The target is an endonuclease NucS domain-containing protein from Bacillales, possibly a single domain of it. Its binding site is a largely hydrophobic patch of helices, bordered by polar strand and loop residues.

Target sequence: MYNVSSGKAVKIEATTFSEINYKESDIEELLRKNIDMICDEEESMLIVGRQVRNAQHGISDLTAVDNKGNIVLIEIKRDRKDIESRKEAFEFQAIRYAAGYATIEDPEDLVNKIYAPYIERYRGEFESGFLTSVELGNRKLMEFLKTNGAESNFNQSQEIILVASDFDEQTLSAVAWLNSYTVNISCYKMIPYKIKDEVYI

Starting minibinder, 77 residues: GEGREYRDENGWTIAELRERKAQYEEEFDIFEKLGARGSEQAKAYLKVLYVLYPKFMRHFERALEEDRRQEEEERRQ

Predicted structure:
Amino acid sequence: MYNVSSGKAVKIEATTFSEINYKESDIEELLRKNIDMICDEEESMLIVGRQVRNAQHGISDLTAVDNKGNIVLIEIKRDRKDIESRKEAFEFQAIRYAAGYATIEDPEDLVNKIYAPYIERYRGEFESGFLTSVELGNRKLMEFLKTNGAESNFNQSQEIILVASDFDEQTLSAVAWLNSYTVNISCYKMIPYKIKDEVYI
Amino acid sequence: GEGREYRDENGWTIAELRERKAQYEEEFDIFEKLGARGSEQAKAYLKVLYVLYPKFMRHFERALEEDRRQEEEERRQ
């Protein structure tokens, strides 16, 4: 791929996260701090959890609540090779993830189980004061839901987002199949690029 | 066995497959209850489970048979 401007062409080359020495945890941190990278202009998300174990024995890399009130499970793989090495076909895993979060009854339940532990772990990123992590979590989640008009729609649906630099055909077929049953799953490509020894994502 | 353990083509042990079966039962229970309370999304998840669970069970039953067959062969030797 080339960037063409003013009659000049500069080569822009795709690279891999492994070539720039990014681990999955580095990609998780990038997204945790910059979730808008995977949101369109009409979407917003509040990150509420990282490495969350659910009752179905799954671990979600990142957990968020979107502006429609959905709980969003974000699964991150560094590259296509990591996707191809998984032990279970994606469609089986996706339903297990959905079951894990479908039982969260209300925003307070989400705060107690997920958001408050997250706030405690990252407390320095939150405003100073005497509020407990639970009190602060309830305030922040309810403000997000109210601002977006999503209070009455909390957790009516779950969304799953797969993030990787590339996807195999088996995974894309499984996602399309699940979408045909109105299961909310999307694939998001994050591709690092190299321009004159600089890396862009 | 003595350092020998059956694993299917995906690397799952019988114990892991049995645990996954129990997870399916929990998934059914969760979505049946939510669907009965009016959740259209839970009903959609149930439709998916009705397709996936029979496929899983056929695989699990074949894994059980293969494990038994390997155990019998080891006893003969």

Binder helix 1 lies along target F92, R96 and A99, while helix 2 covers target I95, W177 and Y181 and reaches the strand at S157 and Q158. All structures and outcomes here are computed predictions, untested by experiment.

## Round 1: F31W/Q41R

F31W/Q41R is evaluated for binding, and the prediction is strongly unfavorable. In the starting design, binder F31 rests on target A98 and A99, while binder Q41 hydrogen-bonds to target S157 and the T182 backbone. The variant has no reliable placement on the target. Either larger side chain might crowd the interface, but their effects cannot be separated.

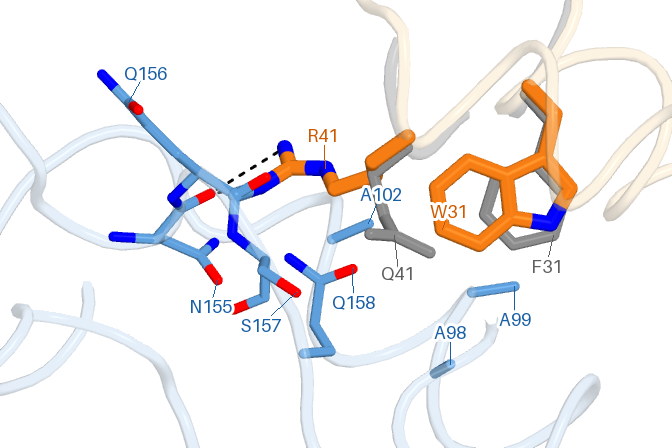
F31W/Q41R near target A98, A99 and S157, with old side chains gray, new ones orange and target residues blue. Here and below, any dashes link polar atoms that lie close in one sampled model; the text goes by what most predictions agree on, which may be fewer bonds.

## Round 2: Q41M

Compared with the incumbent, the best design so far, Q41M produces far looser predicted binding. Again no dependable complex emerges. Methionine is close to glutamine in size but lacks its amide, which suggests that hydrogen bonding at this polar edge matters.

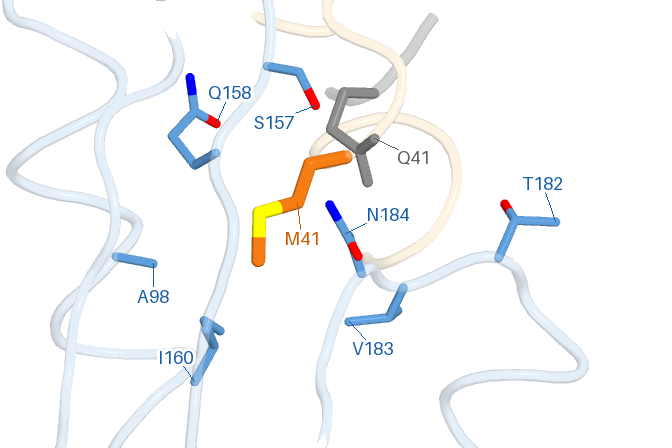
Q41M beside target S157, Q158 and T182.

## Round 3: V48M/L49E

With V48M/L49E in place, the binder is predicted to hold the target much more loosely. Binder V48 normally nestles among target I95, W177, L178 and Y181, and binder L49 also touches that isoleucine. The variant's position is uncertain, so burial of a charge and crowding by methionine both remain possible causes.

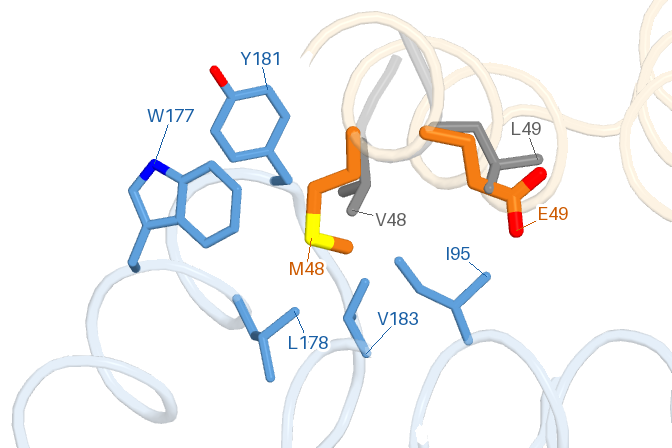
V48M/L49E near target I95, W177 and Y181.

## Round 4: E27L

Consider E27L, which improves predicted binding. On helix 1, the glutamate lies against target R96 and A99, whereas leucine contacts F92 and R96. A nonpolar side chain plausibly suits the aromatic ring and the arginine's hydrocarbon stem. Binder F31 also gains target I95, although binder G11 loses its backbone hydrogen bond to target K87. This variant becomes the incumbent.

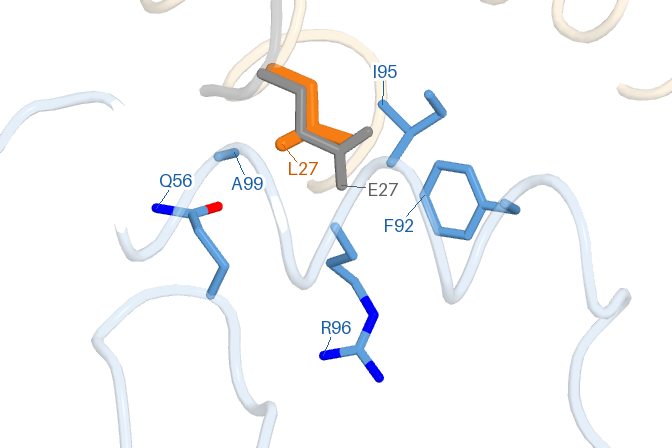
E27L beside target F92, R96 and A99.

## Round 5: V48I

When V48I is assessed, it is predicted to bind less strongly than the incumbent. Isoleucine keeps valine's hydrophobic partners, but binder Q41 loses its hydrogen bonds to target S157, T182 and N184. The extra carbon may nudge helix 2 out of position, showing how a conservative swap can act at a distance.

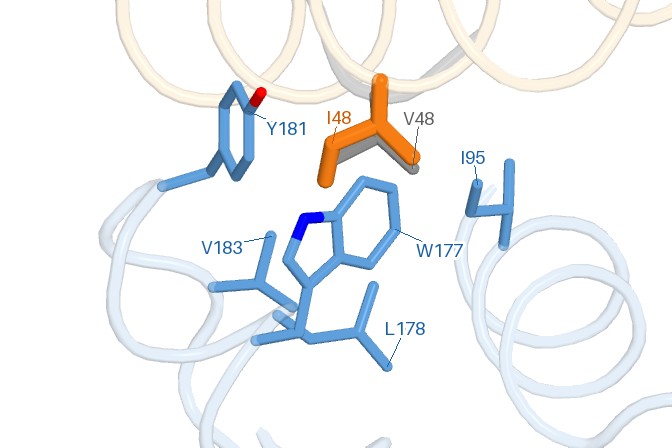
V48I among target I95, W177, L178 and Y181.

## Round 6: L34Q/Y45H

Predicted affinity after L34Q/Y45H stands below the incumbent's. Binder L34 sits against target A102, which glutamine only grazes. On helix 2, histidine keeps tyrosine's contacts with target I95 and V183 but loses A98 and the hydrogen bond to Q158. Either swap could account for the decline.

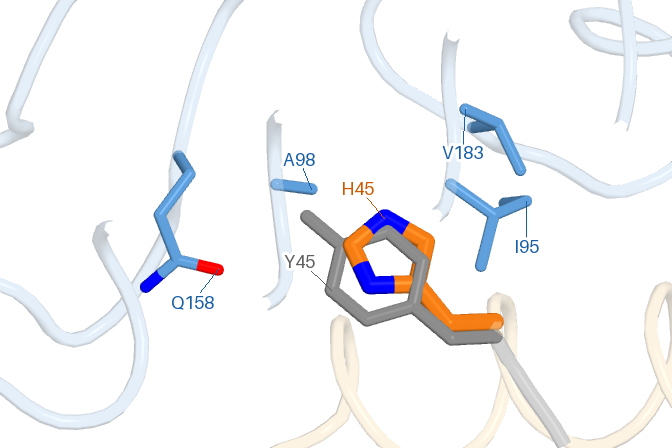
Y45H near target I95, A98 and Q158.

## Round 7: E16D

For E16D, the computed call is roughly neutral. Binder E16, on helix 1, only brushes target K87 in the incumbent, and the shorter aspartate makes no lasting contact. There seems to be little to lose here, and the incumbent stays.

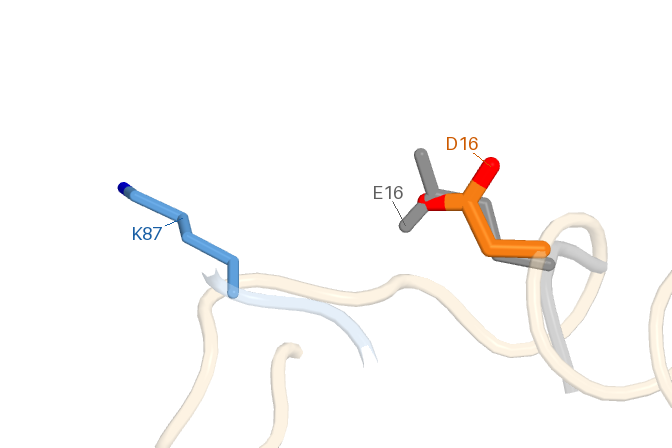
E16D near target K87.

## Round 8: Q41E

Against the incumbent, Q41E produces far looser modelled binding. Glutamine's hydrogen bonds to target S157, N184 and the T182 backbone give way to packing against S157 and a bond to the Q158 backbone. Binder Y45 also loses its bond to target Q158. Charged glutamate cannot donate a hydrogen bond, so, as with methionine, the missing amide is the likely problem.

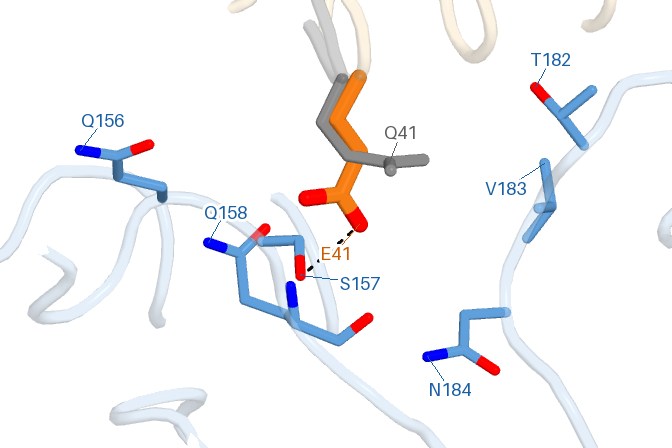
Q41E beside target S157, Q158, T182 and N184.

## Round 9: K47F/V51W

Once K47F/V51W is introduced, the binder is expected to bind more loosely. Both positions are on helix 2. Phenylalanine meets target Y181 as lysine does, while tryptophan keeps valine's contact with target W177 but loses Y181. The added aromatic bulk finds no new partners, though neither swap can be blamed alone.

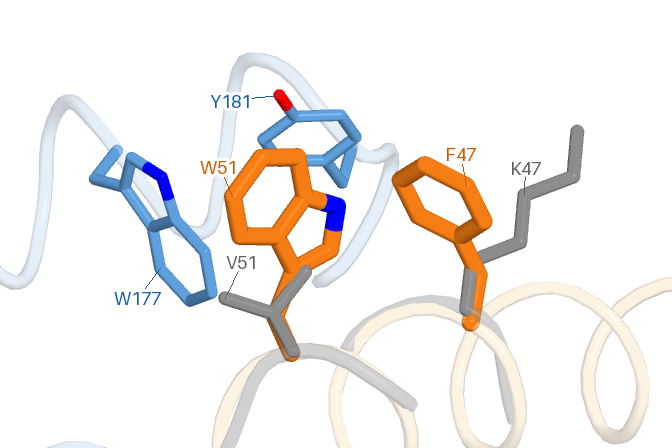
K47F/V51W beside target W177 and Y181.

## Round 10: K47R/H59R

Consider K47R/H59R, which improves modelled binding. Binder R47 lies against target Y181, just as lysine does. Farther along helix 2, H59 has no stable partner, while R59 lightly touches target E88. Charge attraction may help, but these small contact changes do not settle which swap is responsible. Both join the incumbent.

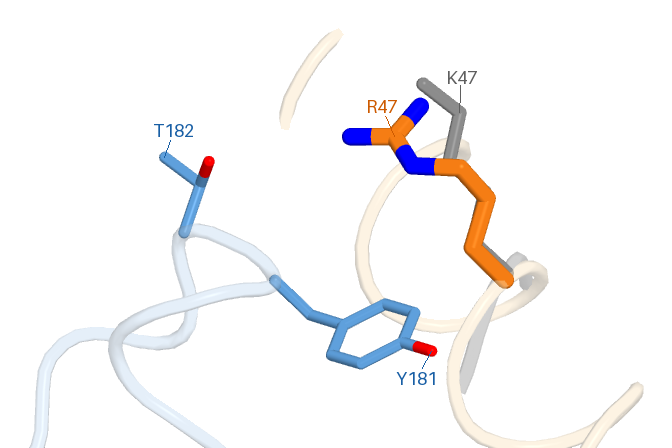
K47R beside target Y181 and T182.

## Round 11: N10S

On assessment, N10S is predicted to bind about as strongly as the incumbent. This binder loop position goes from no persistent contact to a glancing one with target R86, apparently too marginal to matter. The swap is not kept.

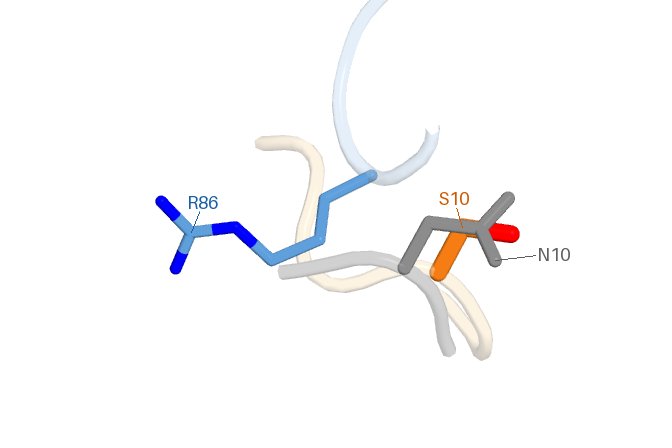
N10S near target R86.

## Round 12: F31Y

Computed affinity after F31Y falls below the incumbent's. Tyrosine retains the packing against target I95 and A99 and adds hydrogen bonds to their backbones. However, binder Q41 trades its bonds to target T182 and N184 for one to the Q158 backbone, and binder Y45 loses its bond to Q158. Accommodating the hydroxyl may cost more than its new bonds return.

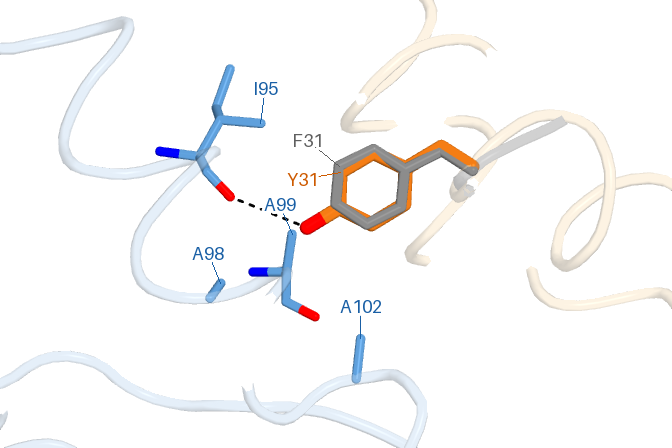
F31Y against target I95 and A99.

## Round 13: F31M/L52Y

F31M/L52Y receives a strongly unfavorable binding prediction. Methionine keeps phenylalanine's contact with target A99 but loses I95. On helix 2, tyrosine keeps leucine's contacts with target F92 and W177 but loses E91, and binder L27 also slips off target F92. The larger ring may fit poorly between the target helices, although it is never tested alone.

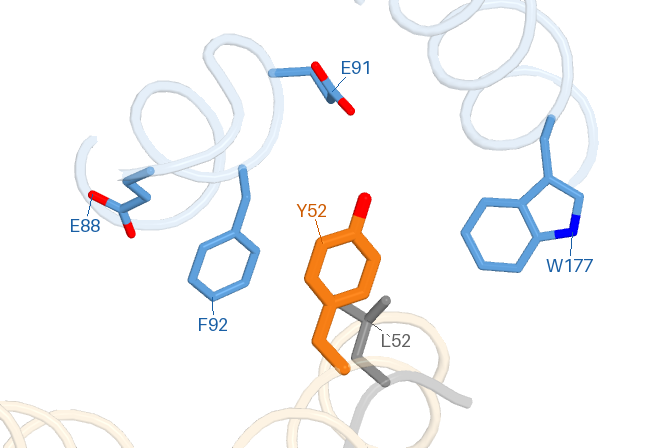
L52Y near target E91, F92 and W177.

## Round 14: Y45Q

Relative to the incumbent, Y45Q produces much looser predicted binding. Tyrosine spans target I95, A98 and V183 and hydrogen-bonds to Q158, whereas glutamine retains only I95. Binder Q41 also loses its bond to the target T182 backbone. Polarity alone seems unable to replace the ring's surface and reach.

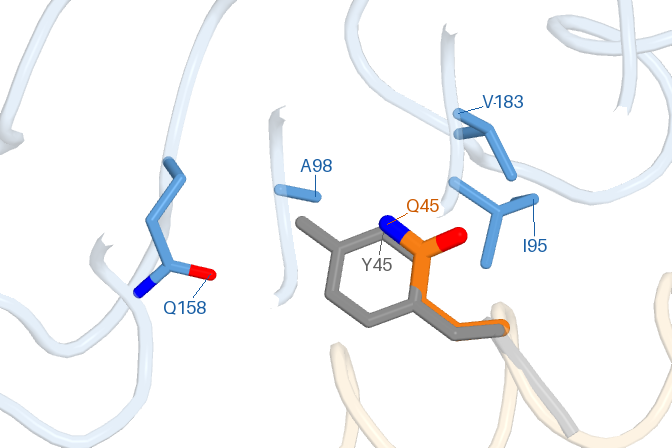
Y45Q near target I95, Q158 and V183.

## Round 15: R47E

With R47E, the binder is expected to bind much as before. Both side chains lean on target Y181, so their hydrocarbon stems probably matter more than their charge. This hints, without proving it, that H59R supplies the gain in round 10. The incumbent keeps R47.

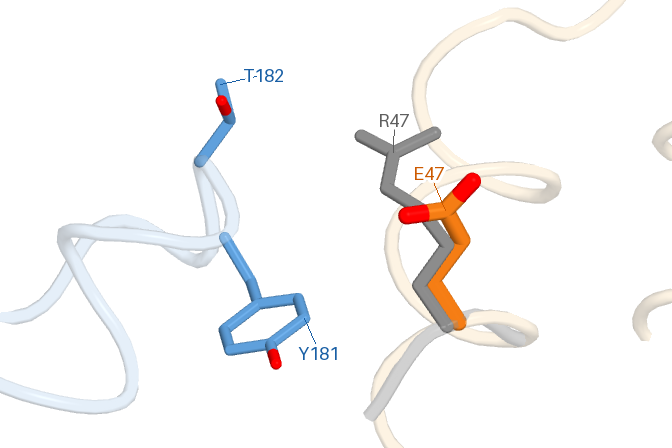
R47E beside target Y181 and T182.

## Round 16: F31I

Consider F31I, which improves computed binding. Isoleucine keeps target A99 and gives up I95, which binder L27 now reaches. Binder Q23 gains target R96 and binder Y24 hydrogen-bonds to target E88, although binder Q41 loses its bond to target N184. A more compact side chain may let helix 1 settle better on this alanine-rich surface. The swap is carried forward.

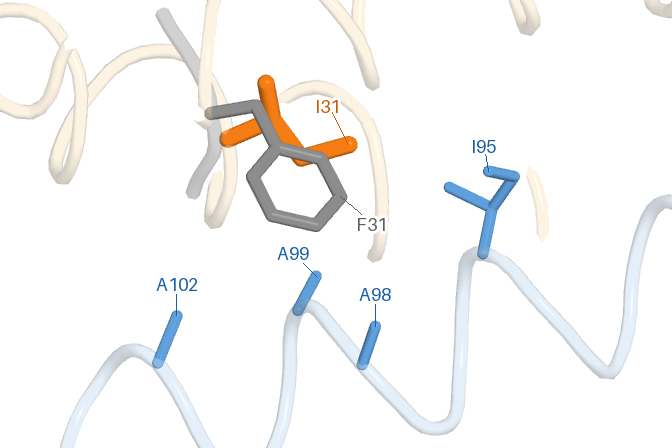
F31I near target I95, A98 and A99.

## Round 17: Y45M

When Y45M is assessed, it is predicted to bind far less strongly than the incumbent. Methionine preserves contact with target I95, A98 and A99 but loses V183 and the Q158 hydrogen bond. Taken with the histidine and glutamine variants, this suggests that the position needs both broad packing and a far-reaching polar tip.

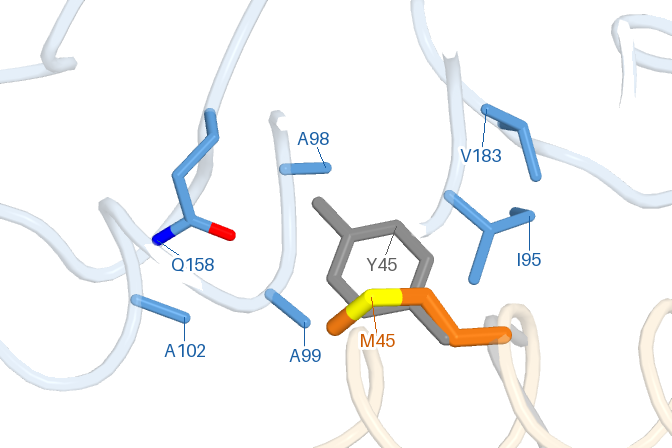
Y45M near target I95, A98, Q158 and V183.

## Round 18: V48M/L52N

Predicted affinity after V48M/L52N stands far below the incumbent's. Binder V48 ordinarily fills the hollow by target L178, and binder L52 touches target E91, F92 and W177. The variant yields no trustworthy bound structure. Methionine may crowd the hollow, or asparagine may be too polar for its aromatic neighbors.

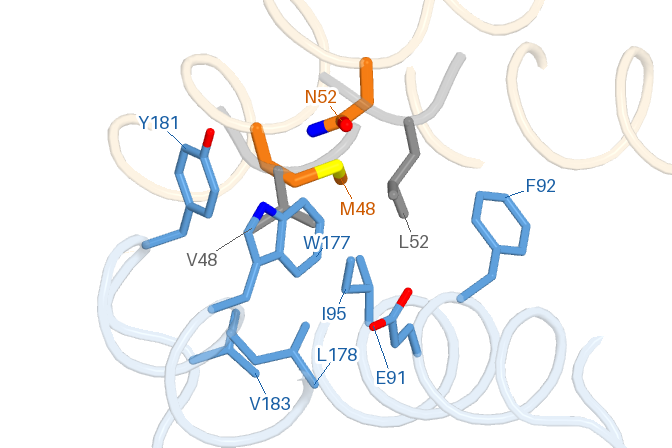
V48M/L52N near target F92, I95, W177 and L178.

## What the target wants

The best design comes from round 16 and carries E27L/F31I/K47R/H59R. It is predicted to bind far better than the start, with a confidently modelled interface.

Final sequence: GEGREYRDENGWTIAELRERKAQYEELFDIIEKLGARGSEQAKAYLRVLYVLYPKFMRRFERALEEDRRQEEEERRQ

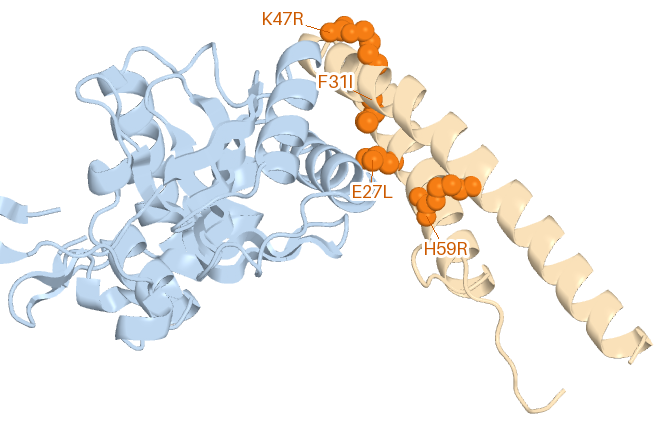
The final complex, with the target pale blue, the binder pale orange and side chains that differ from the start as orange spheres.

On binder helix 1, the predictions favor aliphatic side chains: leucine at 27 against target F92, I95 and R96, and isoleucine at 31 over target A99. On helix 2, they favor glutamine at 41, bonding to the target T182 backbone, and tyrosine at 45, combining packing with a bond to target Q158. Small, hydrophobic valine suits position 48. Binder L34, L49, V51 and L52 extend the nonpolar face, though the case for keeping them rests on paired swaps.

At the rim of the final model, binder R20 and R59 form salt bridges with target E88, and binder R37 with target E105. Binder positions 10, 16 and 47 tolerate the single swaps tried. The predictions argue against replacing binder Q41 or Y45, enlarging V48 or placing tyrosine at 31, and, less certainly, against putting polar or bulky residues into the rest of the nonpolar face.